# Nanobody design review: a DUF1579 domain-containing protein

The target was a DUF1579 domain-containing protein from Nocardioides.

Target sequence: MVDLTALPPGLYRGTVSGEESGDCQCRIEVRRLTEHALSLDYEAVGLDGLQHVEHTIVTSSALHVTAGEFPDVVTFRMSATGQYVADGAPFPMEIHAGWDGGSLTWAWHWAVPGEDLREKSRATTRPVR

Starting nanobody, numbered sequentially along the chain: QLQLVESGGGLVQAGGSLRLSCTASGFSTLMGWFRQGPGKEREFVASISTARGRTYYADSVKGRFTISRDNAKNTLYLQMNSLKSEDTAVYYCAATYSMFDGGRLSENDILYWGKGTRVTVSS

Backbone model:
Amino acid sequence: MVDLTALPPGLYRGTVSGEESGDCQCRIEVRRLTEHALSLDYEAVGLDGLQHVEHTIVTSSALHVTAGEFPDVVTFRMSATGQYVADGAPFPMEIHAGWDGGSLTWAWHWAVPGEDLREKSRATTRPVR
Amino acid sequence: QLQLVESGGGLVQAGGSLRLSCTASGFSTLMGWFRQGPGKEREFVASISTARGRTYYADSVKGRFTISRDNAKNTLYLQMNSLKSEDTAVYYCAATYSMFDGGRLSENDILYWGKGTRVTVSS
Repeated sequence: MVDLTALPPGLYRGTVSGEESGDCQCRIEVRRLTEHALSLDYEAVGLDGLQHVEHTIVTSSALHVTAGEFPDVVTFRMSATGQYVADGAPFPMEIHAGWDGGSLTWAWHWAVPGEDLREKSRATTRPVR
Repeated sequence: QLQLVESGGGLVQAGGSLRLSCTASGFSTLMGWFRQGPGKEREFVASISTARGRTYYADSVKGRFTISRDNAKNTLYLQMNSLKSEDTAVYYCAATYSMFDGGRLSENDILYWGKGTRVTVSS
């Protein structure tokens, strides 16, 4: 299971791909808020300009996410199988996050009712020197 | 269980104008219009995101149609100007949730459909 509270603070840059996002460039700014919490601020920019803005408070057990398209915060909780699962969202959503000490990955999964969840976007980023 | 109710369809002469409305029973992040003409597959017309109001249009309607939304009323509009006979179709309101503000609606990702409103453009 990933421990996102161990992310080094700083700017991460990379790319996004997926059926919802298409190909974008992205940046993720990681900041230490408290001993127990980080902020993760994610922007994606495509050929037509800014495509995505997302702000997350990361704690040891949860992601508290606001994105420009949602009116309220959505909380995602770590599951037994290692993905963050939305709590109380209007449809099934997951965030699949990974950190291997050099690359941060951040992928949204969802589907219409009656279909299996599938990856809609995946950001792959690395810290900037 | 978002419900979408269209109105404003009807008969209009070529070159005329018509405004469609769609009232939603709840919140959605991405809404738009599809249409299905006689003997044709349903096709994307236009979309608008709730938060940023970013719009996308099919090439066939760009410059003639304007999509807009009144968030306080949960109502989506399609202003159709310079109508042509090829605009004759059943127009469907559509809604989904989207994490990216691309404004593109894929038919396969629509969570909610309206029942449609018929537009007939006569010559």

Every structure and binding outcome here was computed, and none was measured.

## The CDR3 loop and its hydrophobic contacts

The first mutant changed binder phenylalanine 100 to threonine and leucine 111 to lysine. Phe100 had nestled among target Val16, Glu20, Ser21, Gln51, His52 and Ser121, while Leu111 lay against target Phe91 and Val112. Scoring the pair suggested poorer binding than the starting design, which remained the reference. No reliable pose emerged, though shrinking an enclosed ring and placing charge beside hydrophobic residues were both plausible costs.

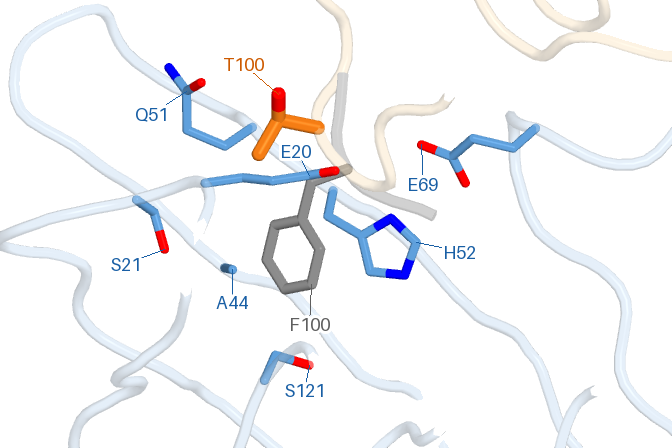
Phenylalanine 100 (gray) to threonine (orange), with target residues including Glu20, Gln51 and His52 in blue. These views use one predicted model apiece and draw its polar contacts as dashes; the text counts only contacts that most of the models share.

Next came tyrosine 56 to valine and leucine 111 to isoleucine. Tyr56 had only grazed target Asp48; Leu111 covered target Phe91 and Val112. Per the predictions, the pair appeared neutral, and it was not kept. Ile111 retained target Phe91 and traded Val112 for Pro113, suggesting that this patch accepted either hydrophobic shape.

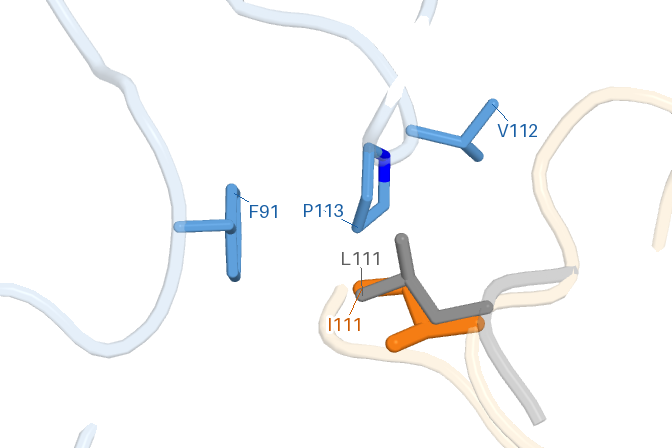
Leucine 111 to isoleucine beside target Phe91, Val112 and Pro113.

Tyrosine 97 to phenylalanine was paired with asparagine 108 to arginine. Tyr97 had rested on target Phe70, Pro90 and Phe91, and Asn108 skimmed target Val112. This mutant was predicted to bind more tightly and became the reference. Phe97 kept both target phenylalanines and met Met93 instead of Pro90, while Arg108 lay against target Arg118 despite their like charges. Shedding a hydroxyl may have suited the hydrophobic patch, but neither mutation was tested alone.

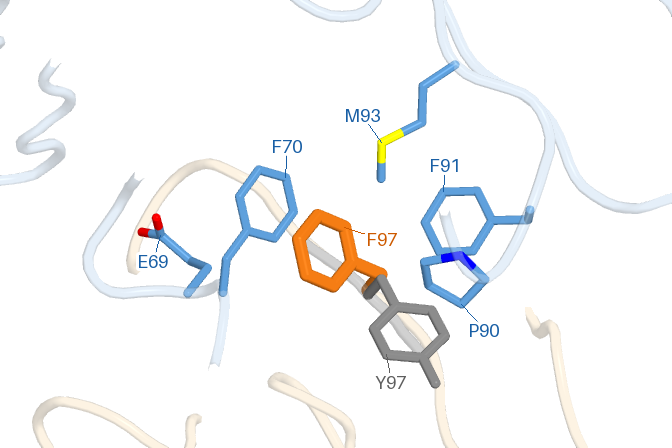
Tyrosine 97 to phenylalanine among target Phe70, Pro90, Phe91 and Met93.

## CDR2 and the target's basic patch

Arginine 52 to valine and arginine 108 to tyrosine replaced side chains that had touched target Leu50 and Arg118, respectively. In this mutant, the modelled interaction was preserved, and the reference stayed. Val52 contacted target Leu50 and Gln51, Tyr108 found no lasting partner, and binder Asp109 lost its salt bridges to target Arg118 and Lys120. Either those bridges were dispensable or something compensated, perhaps binder Phe100 newly reaching target Cys24.

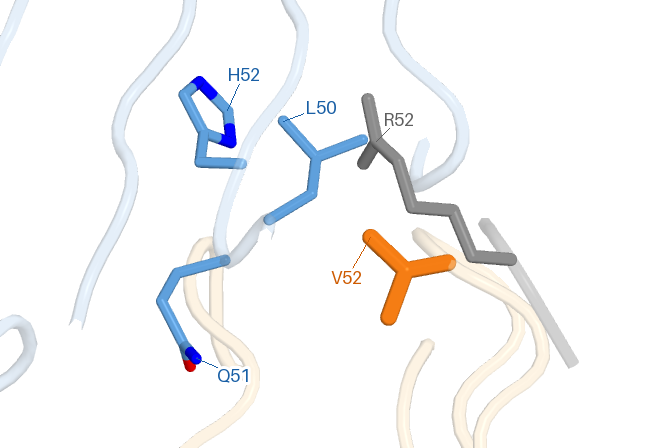
Arginine 52 to valine near target Leu50 and Gln51, with the old binder laid onto the new pose.

Another mutant combined phenylalanine 97 to asparagine with aspartate 109 to lysine. Phe97 had contacted target Phe70, Phe91 and Met93, and Asp109 paired with target Arg118 and Lys120. Scoring suggested poorer predicted binding. Asn97 touched target Phe91 and Trp110, while Lys109 merely brushed target Glu20. Losing aromatic packing and reversing a charge beside basic residues could each have contributed.

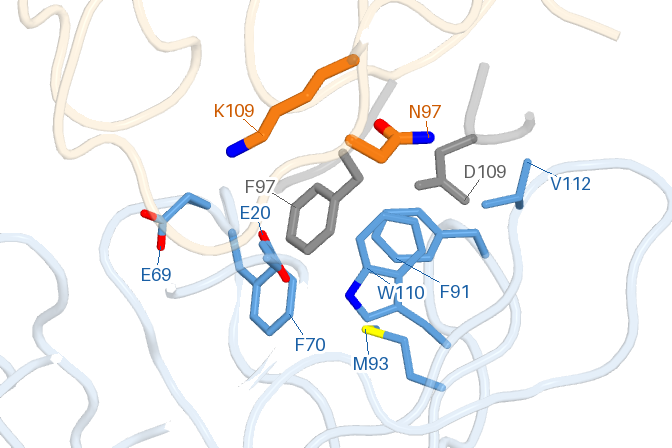
Phenylalanine 97 to asparagine and aspartate 109 to lysine, with target Glu20, Phe70, Phe91 and Trp110.

Arginine 52 to tryptophan came with aspartate 101 to threonine. Arg52 had leaned on target Leu50, and Asp101 shared a backbone hydrogen bond with target Gln51. Per the calculations, the pair appeared to compromise binding. Trp52 kept target Leu50 and added Val53, and Thr101 retained the backbone bond, so the contacts did not explain the decline.

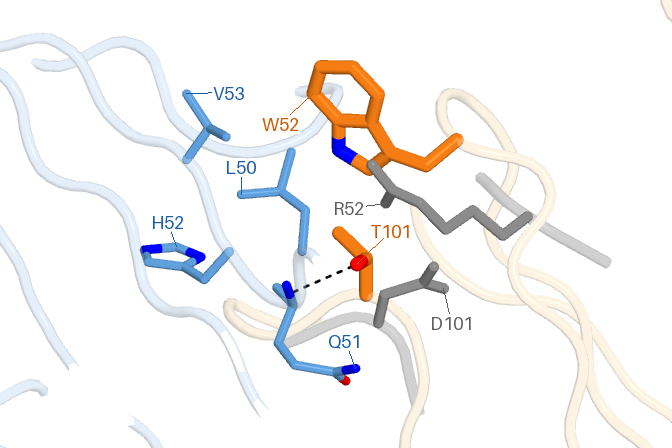
Arginine 52 to tryptophan and aspartate 101 to threonine along target Leu50, Gln51, His52 and Val53.

## Around target His52 and the flanking loops

Arginine 54 to tyrosine was tried with methionine 99 to tyrosine. Arg54 had hydrogen-bonded to the target's Asp48 backbone and Gln51; Met99 sat against target His52, Phe70 and Trp108. The mutant was predicted to bind far less tightly than the reference. Its placement was too uncertain to read contacts, but a rigid tyrosine may have overfilled the space that held flexible methionine.

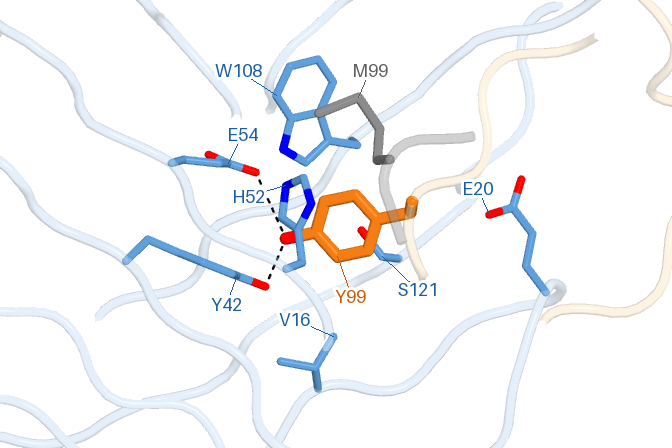
Methionine 99 to tyrosine, with target Glu20, Tyr42, His52 and Trp108.

The next mutations were methionine 99 to leucine and glycine 102 to asparagine. Besides its side-chain packing, Met99 had bonded through its backbone to target Glu20 and His52, whereas Gly102 had no consistent partner. The computed interaction was strengthened, and both mutations entered the reference. Leu99 kept those bonds and the packing against target His52 and Trp108. Asn102 added hydrogen bonds to target Gln51 and the backbone of Glu20 and Ser21. The gain could have come from these bonds, from leucine's lower flexibility, or both.

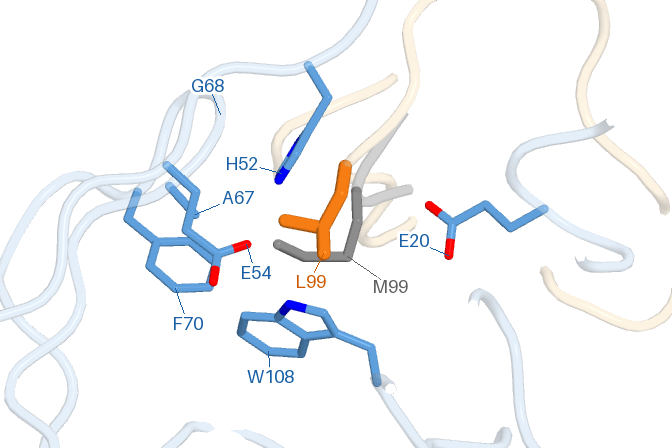
Methionine 99 to leucine beside target His52, Phe70 and Trp108.

Arginine 54 to tyrosine returned, now with arginine 108 to leucine. In this reference, Arg54 bonded to the target's Leu50 backbone, and Arg108 formed a salt bridge with target Glu19 while touching Arg118. Scoring suggested poorer binding in the model. Tyr54 preserved the backbone bond, but Leu108 made no stable contact, so the missing salt bridge was a plausible cause.

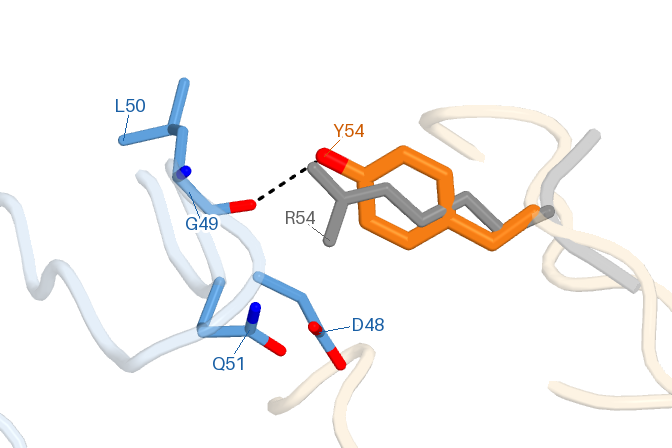
Arginine 54 to tyrosine beside target Asp48, Gly49, Leu50 and Gln51.

Leucine 99 to histidine accompanied arginine 108 to aspartate. Leu99 had fitted against target His52 and Trp108, and Arg108 paired with target Glu19. Per the predictions, these mutations appeared to weaken binding. His99 added hydrogen bonds to target His52 and Trp108, while Asp108 only grazed target Val112. The new bonds may not have repaid the cost of burying a polar ring and giving up the salt bridge.

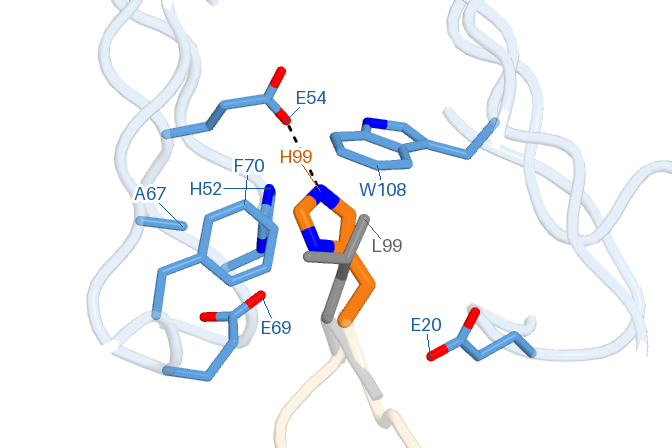
Leucine 99 to histidine among target Glu20, His52, Phe70 and Trp108.

## Along target Glu19, Glu20 and Ser21

Serine 98 to arginine was combined with asparagine 102 to histidine. Ser98 had hydrogen-bonded to target Glu20, and Asn102 to target Glu20, Ser21 and Gln51. The mutant was expected to bind less tightly than the reference. Arg98 lay against target Glu20 without forming a salt bridge, and His102 kept only the Glu20 hydrogen bond. Binder Arg108 also lost its bridge to target Glu19, hinting that the bulkier side chains had disturbed the loop.

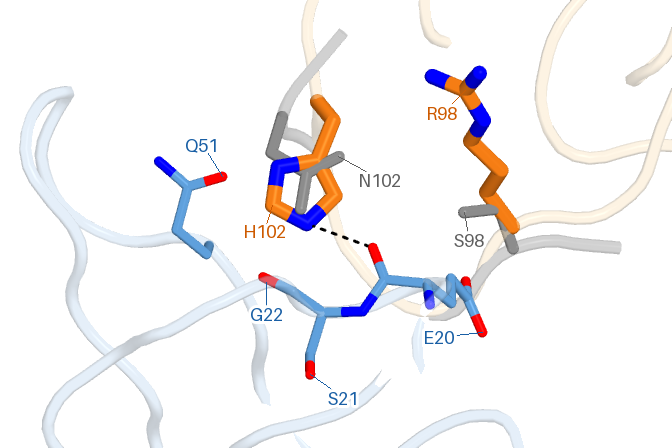
Serine 98 to arginine and asparagine 102 to histidine, with target Glu20, Ser21 and Gln51.

Alanine 51 to valine and arginine 108 to serine followed. Ala51 had touched target Glu69, and Arg108 engaged target Glu19 and Arg118. In this mutant, the predicted interaction was weakened. Val51 had no persistent contact despite its extra bulk, and Ser108 only skimmed target Val112, Glu115 and Arg118. Serine was probably too short to replace arginine, although either loss could have mattered.

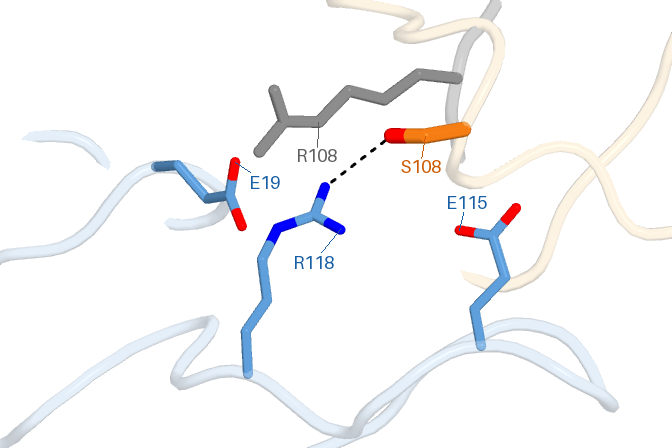
Arginine 108 to serine near target Glu19, Glu115 and Arg118.

## The aromatic contacts and the Val112 rim

Phenylalanine 97 to methionine came with phenylalanine 100 to histidine. Phe97 had contacted target Phe70, Phe91, Met93 and Trp110, while Phe100 occupied the target pocket around Val16, His52 and Ser121. Scoring suggested far poorer predicted binding. Met97 retained only target Phe70 and Phe91, and His100 only target Ser21 and His52. Both sites seemed to prefer a broad, nonpolar ring, though their shares of the loss could not be separated.

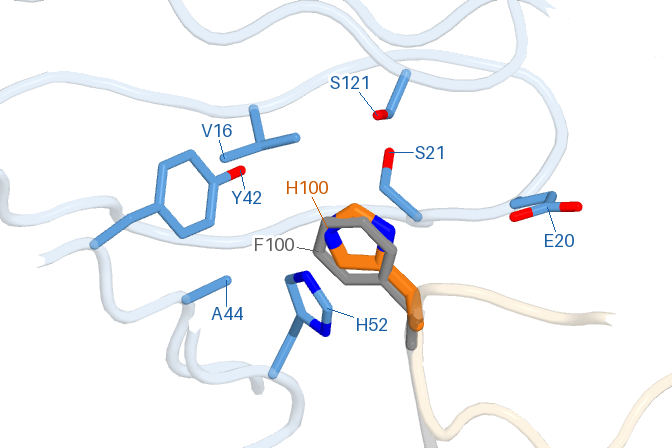
Phenylalanine 100 to histidine among target Val16, Ser21, His52 and Ser121.

Serine 98 to methionine was paired with isoleucine 110 to aspartate. Ser98 had bonded to target Glu20, and Ile110 scarcely reached target Val112. Per the calculations, the pair appeared to compromise binding severely. Without a dependable pose, the cause stayed open. Methionine may have been too long, or aspartate may have unsettled the binder loop by replacing a hydrophobic support.

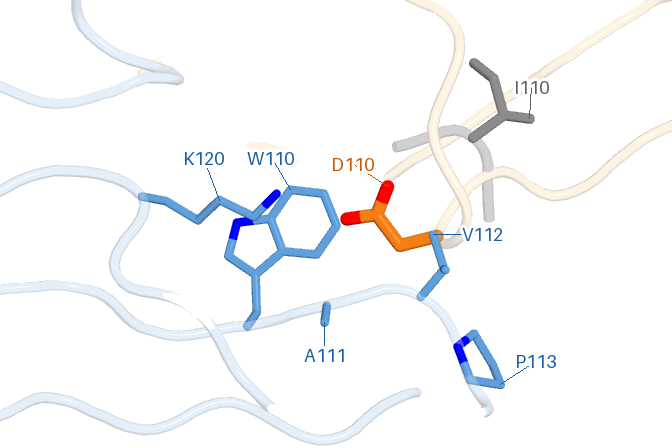
Isoleucine 110 to aspartate near target Trp110, Val112 and Lys120, with the mutant laid onto the earlier design's pose.

Leucine 99 to threonine and phenylalanine 100 to asparagine altered neighbours that both touched target His52, with Leu99 also meeting target Trp108 and Phe100 filling its pocket. This mutant was predicted to bind less tightly than the reference. Thr99 kept its packing and bonded to target Ser121 but lost its backbone bonds to Glu20 and His52. Asn100 touched only target Val16. Small polar side chains probably left the pocket underfilled.

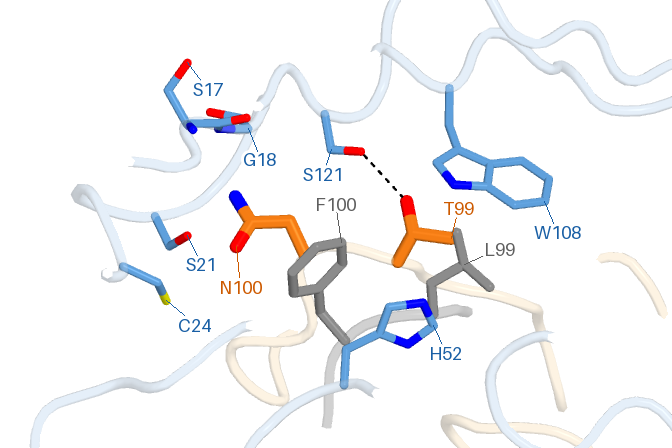
Leucine 99 to threonine and phenylalanine 100 to asparagine, with target Ser21, His52, Trp108 and Ser121.

Serine 98 to asparagine and isoleucine 110 to valine revisited the hydrogen bond to target Glu20 and the glancing contact with target Val112. The modelled interaction was strengthened, and this mutant became the reference. Asn98 rested against target Glu20 without the hydrogen bond, and Val110 still only brushed target Val112. Binder Phe97 lost target Trp110, and binder Asn102 lost its bond to target Ser21. The contacts offered no explanation for the gain.

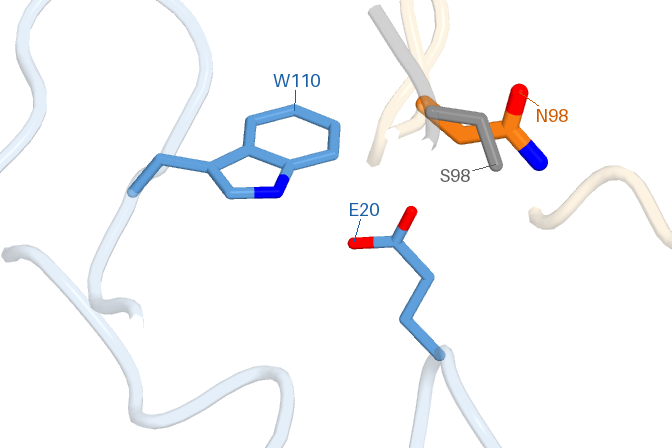
Serine 98 to asparagine beside target Glu20 and Trp110.

Arginine 108 to isoleucine was combined with aspartate 109 to tyrosine. Arg108 had paired with target Glu19; Asp109 paired with target Arg118 and Lys120 and touched Trp110. Scoring suggested much poorer predicted binding. Ile108 grazed target Val112, and Tyr109 hydrogen-bonded to target Glu19. Removing both charges probably spoiled the match to this mixed-charge surface, though lost bridges alone seemed an incomplete explanation, since the earlier Tyr108 mutant had held level without them.

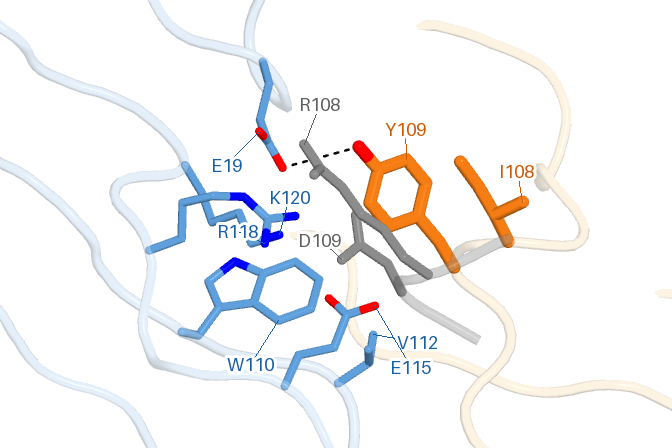
Arginine 108 to isoleucine and aspartate 109 to tyrosine, with target Glu19, Trp110, Arg118 and Lys120.

## The interface as a whole

The best design carried tyrosine 97 to phenylalanine, serine 98 to asparagine, methionine 99 to leucine, glycine 102 to asparagine, asparagine 108 to arginine and isoleucine 110 to valine. It was predicted to bind far better than the start, with moderate confidence in the modelled interface.

Final sequence: QLQLVESGGGLVQAGGSLRLSCTASGFSTLMGWFRQGPGKEREFVASISTARGRTYYADSVKGRFTISRDNAKNTLYLQMNSLKSEDTAVYYCAATFNLFDNGRLSERDVLYWGKGTRVTVSS

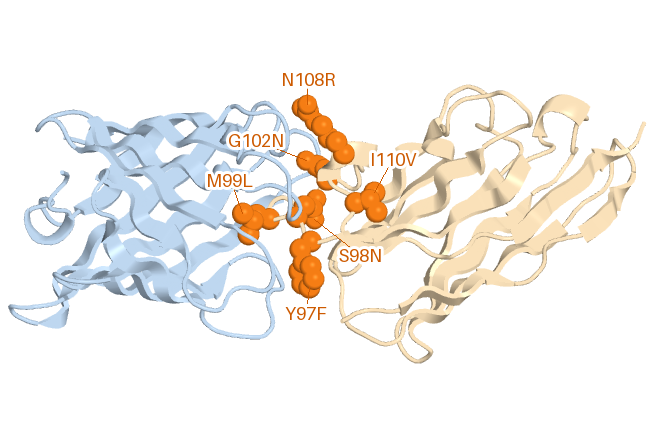
The final complex, with the target pale blue, the binder pale orange and side chains that differ from the start as orange spheres.

Because mutations always came in pairs, preferences at single positions remained inferences. The predictions favored a hydrophobic core on the binder's CDR3: Phe97 against target Phe70 and Phe91, Leu99 against target His52 and Trp108, and Phe100 in the pocket around target Val16 and Ser121. Backbone hydrogen bonds from binder positions 99 to 101 tied this segment to target Glu20, Gln51 and His52.

Around that core, they favored compact polar asparagines at binder positions 98 and 102, valine at 110, and leucine or isoleucine at 111. Binder Arg108 and Asp109 complemented target Glu19, Arg118 and Lys120, although tyrosine at 108 was tolerated alongside Val52. In CDR2, no mutant improved on Ala51, Arg52 and Arg54, which met target Glu69, Leu50 and Asp48.

The predictions disfavored mutants with polar replacements at binder positions 97, 99 or 100, tyrosine at 54 or 99, long side chains at 98, charge at 110 or 111, or a replacement for Asp109. Added contacts alone did not ensure better predicted binding; the favored designs kept nonpolar side chains in the core and matching charges at its edge.